The target was a DinB-like domain-containing protein from Bacteroidota.

Target sequence: MKAQLLSTLENARQYTMNVAAAMPADNYAFKPDTATWSFNDLLHHIGYGITWCNENYILRKQADWNPPAVTKDAAATQAYLSECFNILQKSIEKTDTDENIIHGFYATLDHITHHRGQATTYLRCQGVTPPEYTY

Starting nanobody, numbered sequentially along its chain: QVQLQESGGGLVQPGGSLRLSCAASGSITGGNVVGWYRQAPGKQREPVAISAGGLPALYAEPVKGRFTISRDNAQNKVYLQMNSLKPEDTAVYYCWLFNTATFETSWGQGTQVTVSS

Co-folded model of the target and the binder:
Amino acid sequence: MKAQLLSTLENARQYTMNVAAAMPADNYAFKPDTATWSFNDLLHHIGYGITWCNENYILRKQADWNPPAVTKDAAATQAYLSECFNILQKSIEKTDTDENIIHGFYATLDHITHHRGQATTYLRCQGVTPPEYTY
Amino acid sequence: QVQLQESGGGLVQPGGSLRLSCAASGSITGGNVVGWYRQAPGKQREPVAISAGGLPALYAEPVKGRFTISRDNAQNKVYLQMNSLKPEDTAVYYCWLFNTATFETSWGQGTQVTVSS
């Protein structure tokens, strides 16, 4: 079961990073509405959400919601997002699979999928066709 | 909370087949993850097969290639096709549903599967 979880996570990482890379760096500050996150903030939120879910659901800590400072640099945000996926991958590799790991994993994937879907809409607002969604 | 009811358990000889069914009182789509767990005598309940929409099914290593999870989303039913059954597959099998948005879990009452000559 662990190898299957890791394969599913890698597919999610690849598509998420492709979506992030498809937005031109100069467009990372884009907001569809003044009350929404920028594209940069949305990607940072996806990344932090992965680490928070890892701490609380996979590692079973009671970590507070305390995201790091958001960088305004597209490359730094992509590097942060990739590192958040690495952290989750390592936690799954070193942890025995049980019901809590399954709950945490699928809750984390749901959070990634939800906000990644928003990110593809941001791409379309900027005239960018999103990468092909892979099942 | 969604109610789950299993059926299709029973006594079967080694190498035989069974198909388990689970009827859900509500939707099994959306943010819902569905599957089958089992509990053998003196052991902890363990995951067997898991299905989430848009993702490959997950299988426990001992059942991979022998068991197949499937679903009928329109009728809110989940199935487990169990082939090439072995004595070590003897357990109570539970239908399971997890809502990723509410973090709520639903369990069926279980159906006994016994693999013995």

All structures and binding effects described here were computed rather than measured.

## Design 1

F103->Y in the binder was expected to lower affinity sharply. In the starting template, this CDR3 phenylalanine lay against target Y57, H103 and A107, whereas the variant could not be placed reliably. Tyrosine adds only a hydroxyl, so a polar group at the ring's tip may have fitted poorly here.

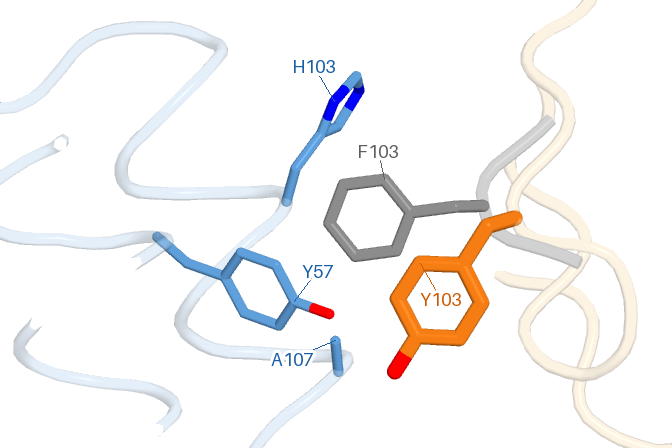
F103->Y laid onto the template's pose, with the old side chain gray, the new one orange and target Y57, H103 and A107 blue. Here and below, any dashes link polar atoms that lie close in one sampled model; only those that persist from model to model count as bonds in the text.

## Design 2

Variant G31->K + G53->V + L55->V was predicted to be an improved binder and became the template. In CDR1, K31 formed a salt bridge with target D110 where glycine had made no stable contact, although binder T100 lost its hydrogen bond to that aspartate. In CDR2, the shorter V55 exchanged target Y106 for T8 and L109, while position 53 still made no lasting contact. Charge pairing and repacking could both have helped.

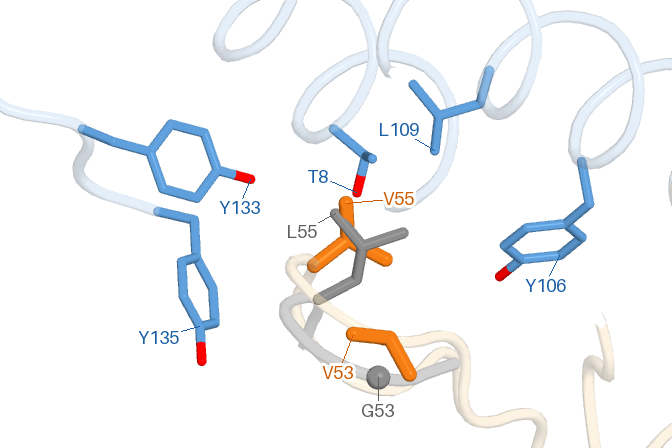
L55->V and G53->V near target T8, Y106, L109, Y133 and Y135.

## Design 3

Modelling placed V55->K + P56->T + Y59->T below the template. K55 kept target L109 and hydrogen-bonded to T113 but lost T8. T56 only grazed target Y135, where proline had packed, and binder G54 lost its backbone hydrogen bond to target Y133. Position 59 kept its backbone bond to target Q4. The new polar contact apparently did not compensate for a looser CDR2.

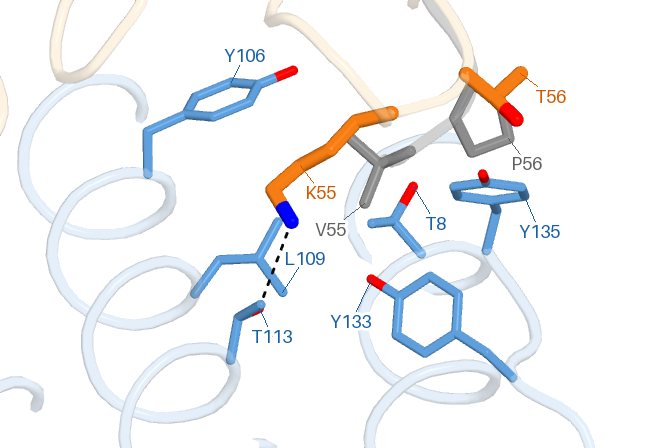
V55->K and P56->T near target T8, L109, T113, Y133 and Y135.

## Design 4

G54->W + A57->L + F103->T was expected to weaken binding greatly, and no dependable complex emerged. Binder A57 had only brushed target Q4, but G54 had bonded to target Y133 through its backbone, and F103 had supplied a broad aromatic surface. Either crowding at 54 or losing the ring at 103 could have been responsible.

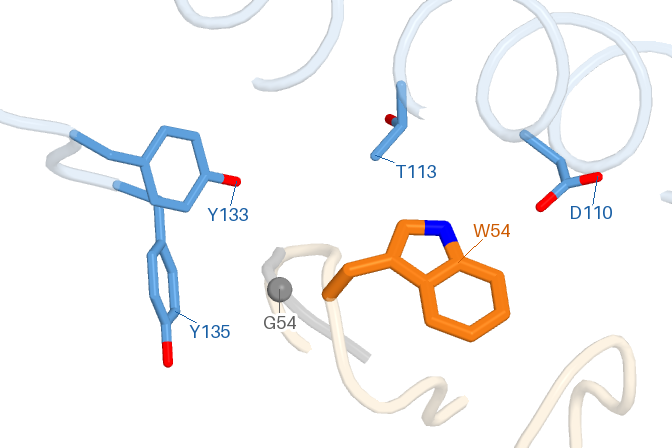
G54->W overlaid on the template's pose, with target D110, T113, Y133 and Y135.

## Design 5

Variant A52->D + F98->A + T105->K behaved in the model as a severely compromised binder, with no clear binding position. In the template, A52 rested on target Y106, while F98 packed against target H103 and T105 hydrogen-bonded to it. Introducing two charges into these close contacts while removing a ring was plausibly costly, though the effects could not be separated.

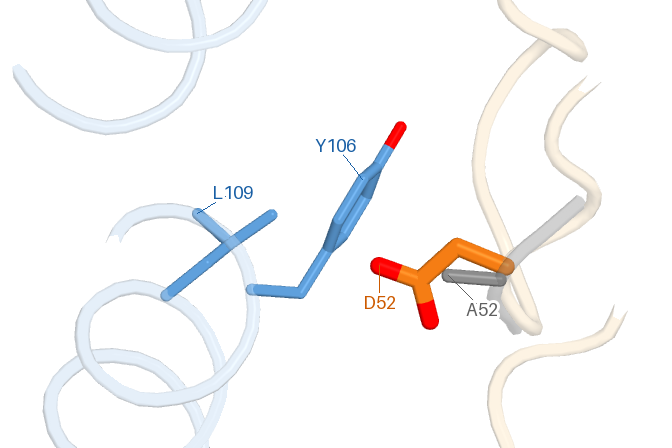
A52->D overlaid on the template's pose, with target Y106 and L109.

## Design 6

Prediction put K31->R + I50->L + F103->W level with the template, which was retained. R31 preserved the salt bridge to target D110, and L50 added target M1 to its contacts with I102 and Y106. W103 met the same residues as phenylalanine, although binder W96 lost target H103. Position 103 thus seemed able to hold a larger aromatic, suggesting that size was not tyrosine's problem.

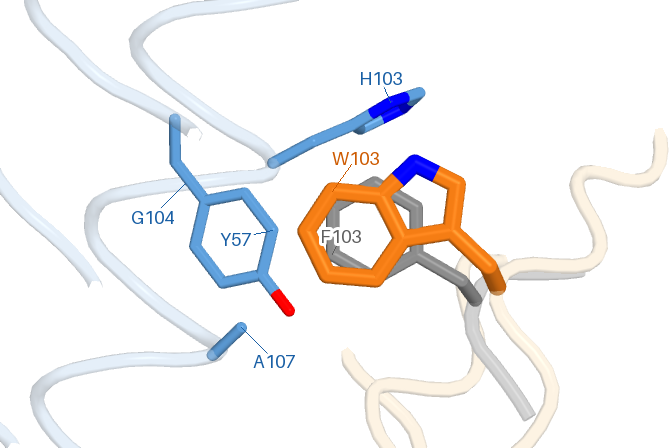
F103->W beside target Y57, H103, G104 and A107.

## Design 7

V33->T + Y59->F + F98->G was expected to leave affinity intact and was not carried forward. T33, similar to valine in shape, stayed on target Y106, and F59 kept the backbone bond to target Q4. G98 scarcely reached target H103, which also lost its hydrogen bond to binder T105 but gained one to the backbone of binder N99. Binder W96 shifted from target I102 to E99, and binder L58 picked up I102. These rearrangements may have offset the missing ring.

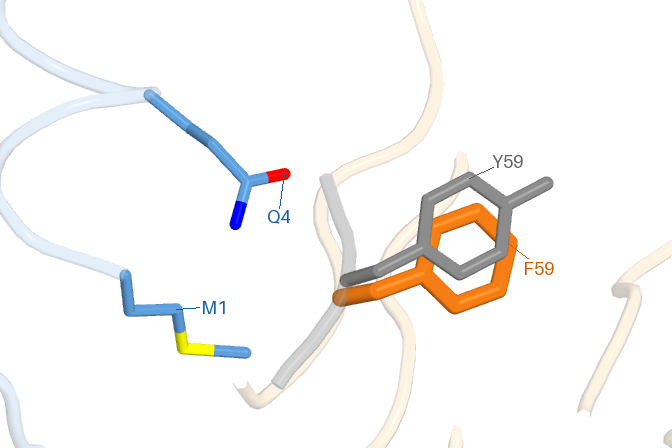
Y59->F beside target M1 and Q4.

## Design 8

Variant K31->G + V55->L + F103->Q was modelled as a much poorer binder and lacked a trustworthy pose. It removed the lysine paired with target D110 and the valine against target T8 and L109. Those two mutations merely restored starting residues, so suspicion fell mainly on the polar glutamine replacing the ring at 103.

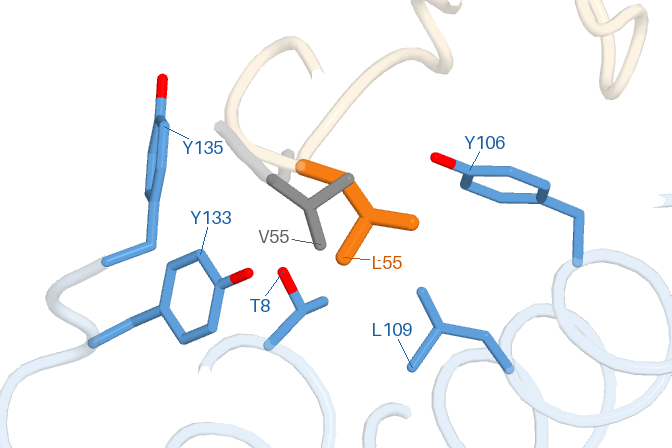
V55->L overlaid on the template's pose, near target T8, Y106 and L109.

## Design 9

Computation placed A57->S + F98->W + T105->Q far below the template. Position 57 remained marginal. W98 spread from target H103 onto Y106 and A107, but Q105 lost threonine's hydrogen bond to H103, and binder W96 lost target I102. The two larger side chains may have disturbed the fit of CDR3 despite the added packing.

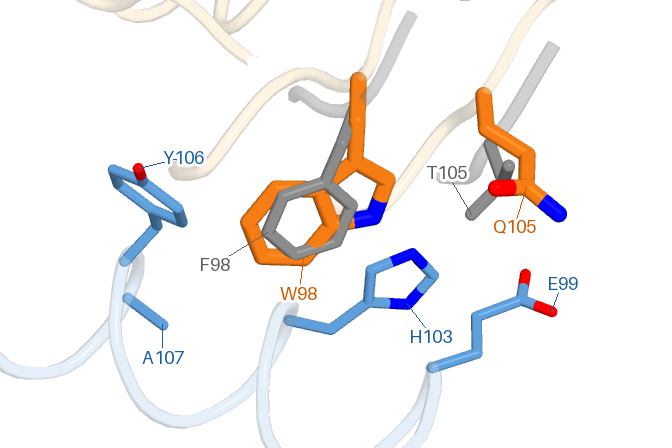
F98->W and T105->Q beside target E99, H103, Y106 and A107.

## Design 10

L58->A in the binder was expected to raise affinity, and this design became the template. Leucine had touched target M1, Q4 and L5, whereas alanine touched only M1. However, binder I50 now reached M1 as well, and binder Y59 formed a backbone-to-backbone hydrogen bond with it. Trimming the side chain probably let CDR2 settle closer to the start of the target chain.

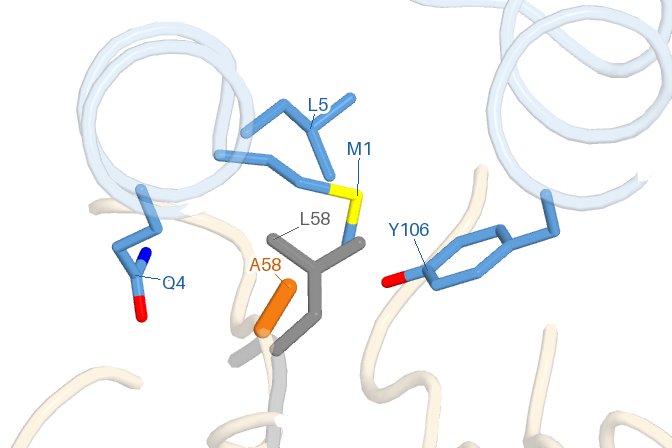
L58->A beside target M1, Q4, L5 and Y106.

## Design 11

Variant I50->L + G54->A + A57->V was predicted to bind as well as the template, which stayed in place. L50 kept isoleucine's partners, and V57 remained peripheral. A54 traded the backbone bond to target Y133 for packing against Y135, while binder A52 and V55 lost target Y106 and T8, respectively. These modest nonpolar changes appeared to be tolerated together.

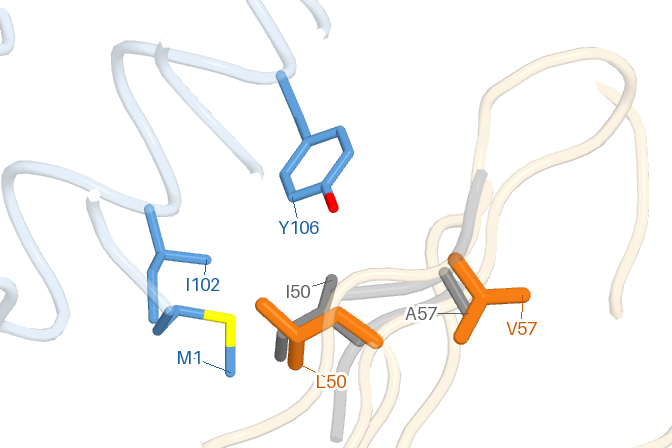
I50->L and A57->V with target M1, I102 and Y106.

## Design 12

Modelling ranked I50->W + A58->L + Y59->Q far below the template and found no convincing pose. I50 had sat among target M1, I102 and Y106, where leucine also fitted but tryptophan was possibly too large. The design also undid the favorable alanine at 58 and replaced Y59, whose backbone had bonded to target M1 and Q4, so the cause remained uncertain.

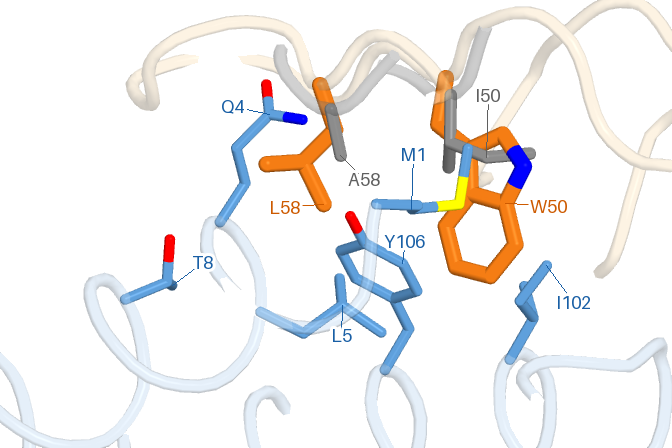
I50->W and A58->L overlaid on the template's pose, near target M1, Q4, L5, I102 and Y106.

## Design 13

K31->R + V55->L + A58->L was expected to lower affinity. R31 maintained the salt bridge, both leucines reached target Y106, and L58 regained target Q4 and L5. Yet binder I50 and Y59 lost their contacts with target M1. This mirrored design 10 and suggested again that bulk at 58 held its neighbors away.

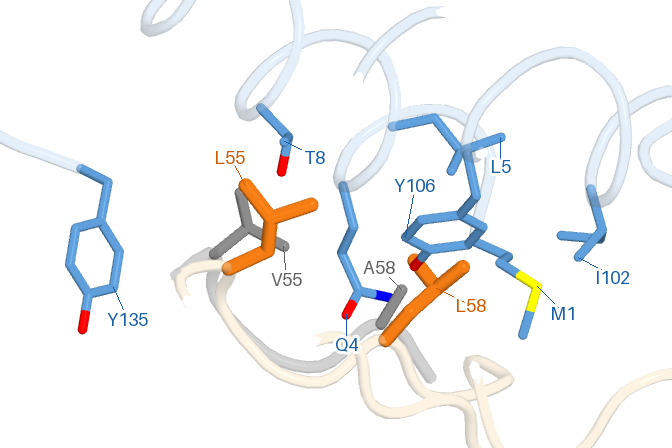
V55->L and A58->L near target M1, Q4, L5, T8 and Y106.

## Design 14

Variant A52->V behaved computationally as a binder equivalent to the template and was not adopted. Valine lay on target Y106 as alanine had. Binder G54 and Y59 lost their backbone bonds to target Y133 and M1, and binder V55 lost target T8. The contacts did not explain why these losses cost so little.

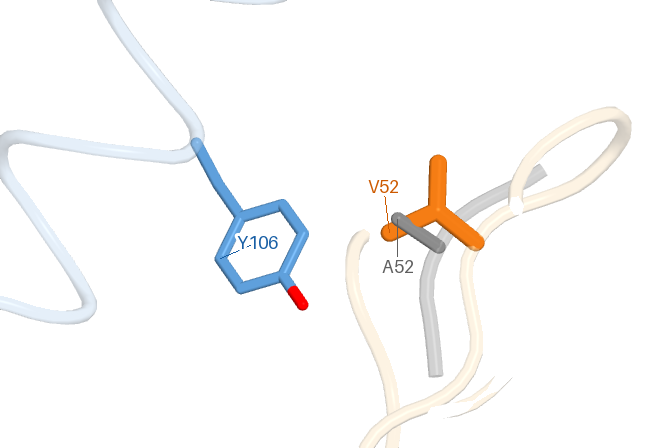
A52->V beside target Y106.

## Design 15

Prediction placed K31->R + A101->P + T105->N above the template, which it replaced. R31 kept the salt bridge to target D110, and N105, like threonine, packed against and hydrogen-bonded to target H103. Position 101 made no stable contact before or after, though proline may have stiffened CDR3. Binder framework residue R45 gained a salt bridge to target E99, while binder W96 and Y59 lost hydrogen bonds to target E99 and M1. No single mutation could be credited.

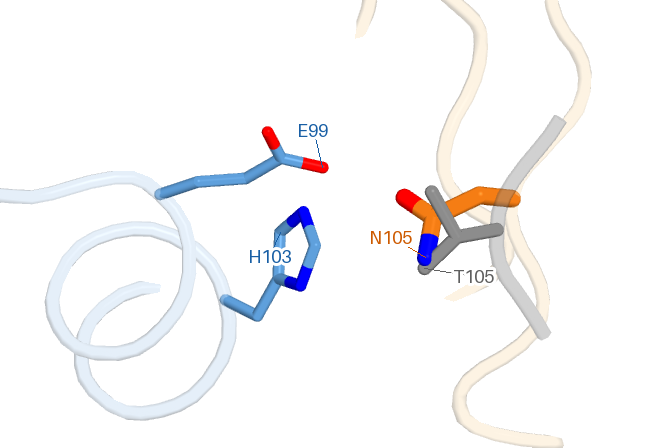
T105->N beside target E99 and H103.

## Design 16

V33->A + I50->W + T100->K was expected to reduce affinity drastically, and its placement was unresolved. Binder V33 and I50 had both leaned on target Y106, while T100 had packed against target Y106, A107 and D110 and hydrogen-bonded to the last. Lysine complemented that aspartate in charge but may have been too long. Lost packing at 33 or crowding at 50 was also plausible.

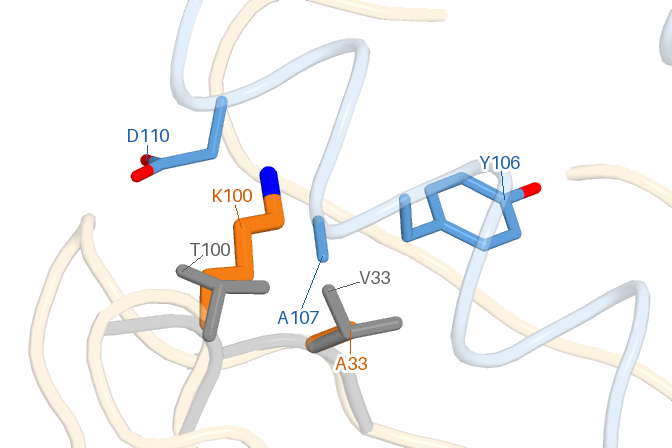
T100->K and V33->A overlaid on the template's pose, with target Y106, A107 and D110.

## What the predictions favored

Design 15 was the best overall and was predicted to bind far better than the starting nanobody. It carried G31->R + G53->V + L55->V + L58->A + A101->P + T105->N.

Final sequence: QVQLQESGGGLVQPGGSLRLSCAASGSITGRNVVGWYRQAPGKQREPVAISAVGVPAAYAEPVKGRFTISRDNAQNKVYLQMNSLKPEDTAVYYCWLFNTPTFENSWGQGTQVTVSS

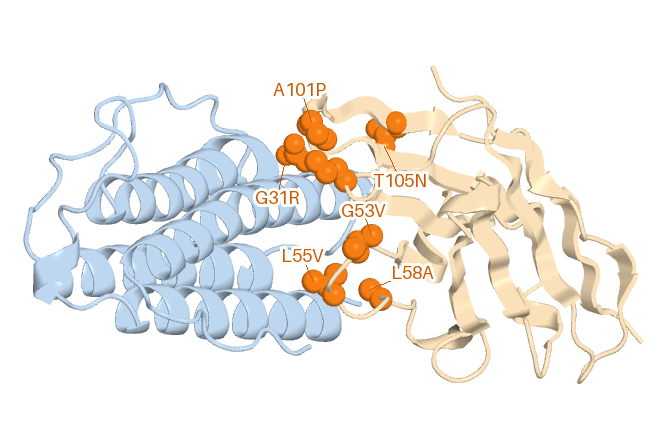
The final complex, with the target pale blue, the binder pale orange and side chains differing from the start as orange spheres.

The predictions favored a largely nonpolar core over target I102, H103, Y106 and A107. The binder supplied it through aromatics at 96, 98 and 103, a medium aliphatic side chain at 50 and compact residues at 33, 52 and 100. Position 103 accepted phenylalanine or tryptophan, whereas the ring at 98 was dispensable in one combination. In CDR2, alanine was preferred to leucine at 58, and G54, V55 and P56 extended the interface to target T8, L109, Y133 and Y135.

Around that core, the favored designs paired lysine or arginine at 31 with target D110 and offered target H103 a short hydrogen-bonding side chain at 105. The best also paired binder R45 with target E99.

The clearest things to avoid were tyrosine at 103 and leucine at 58. Combined mutations also cast doubt on polar, nonaromatic residues at 103, tryptophan at 50, 54 or 98, charges at 52, 55 or 100, and long side chains at 105.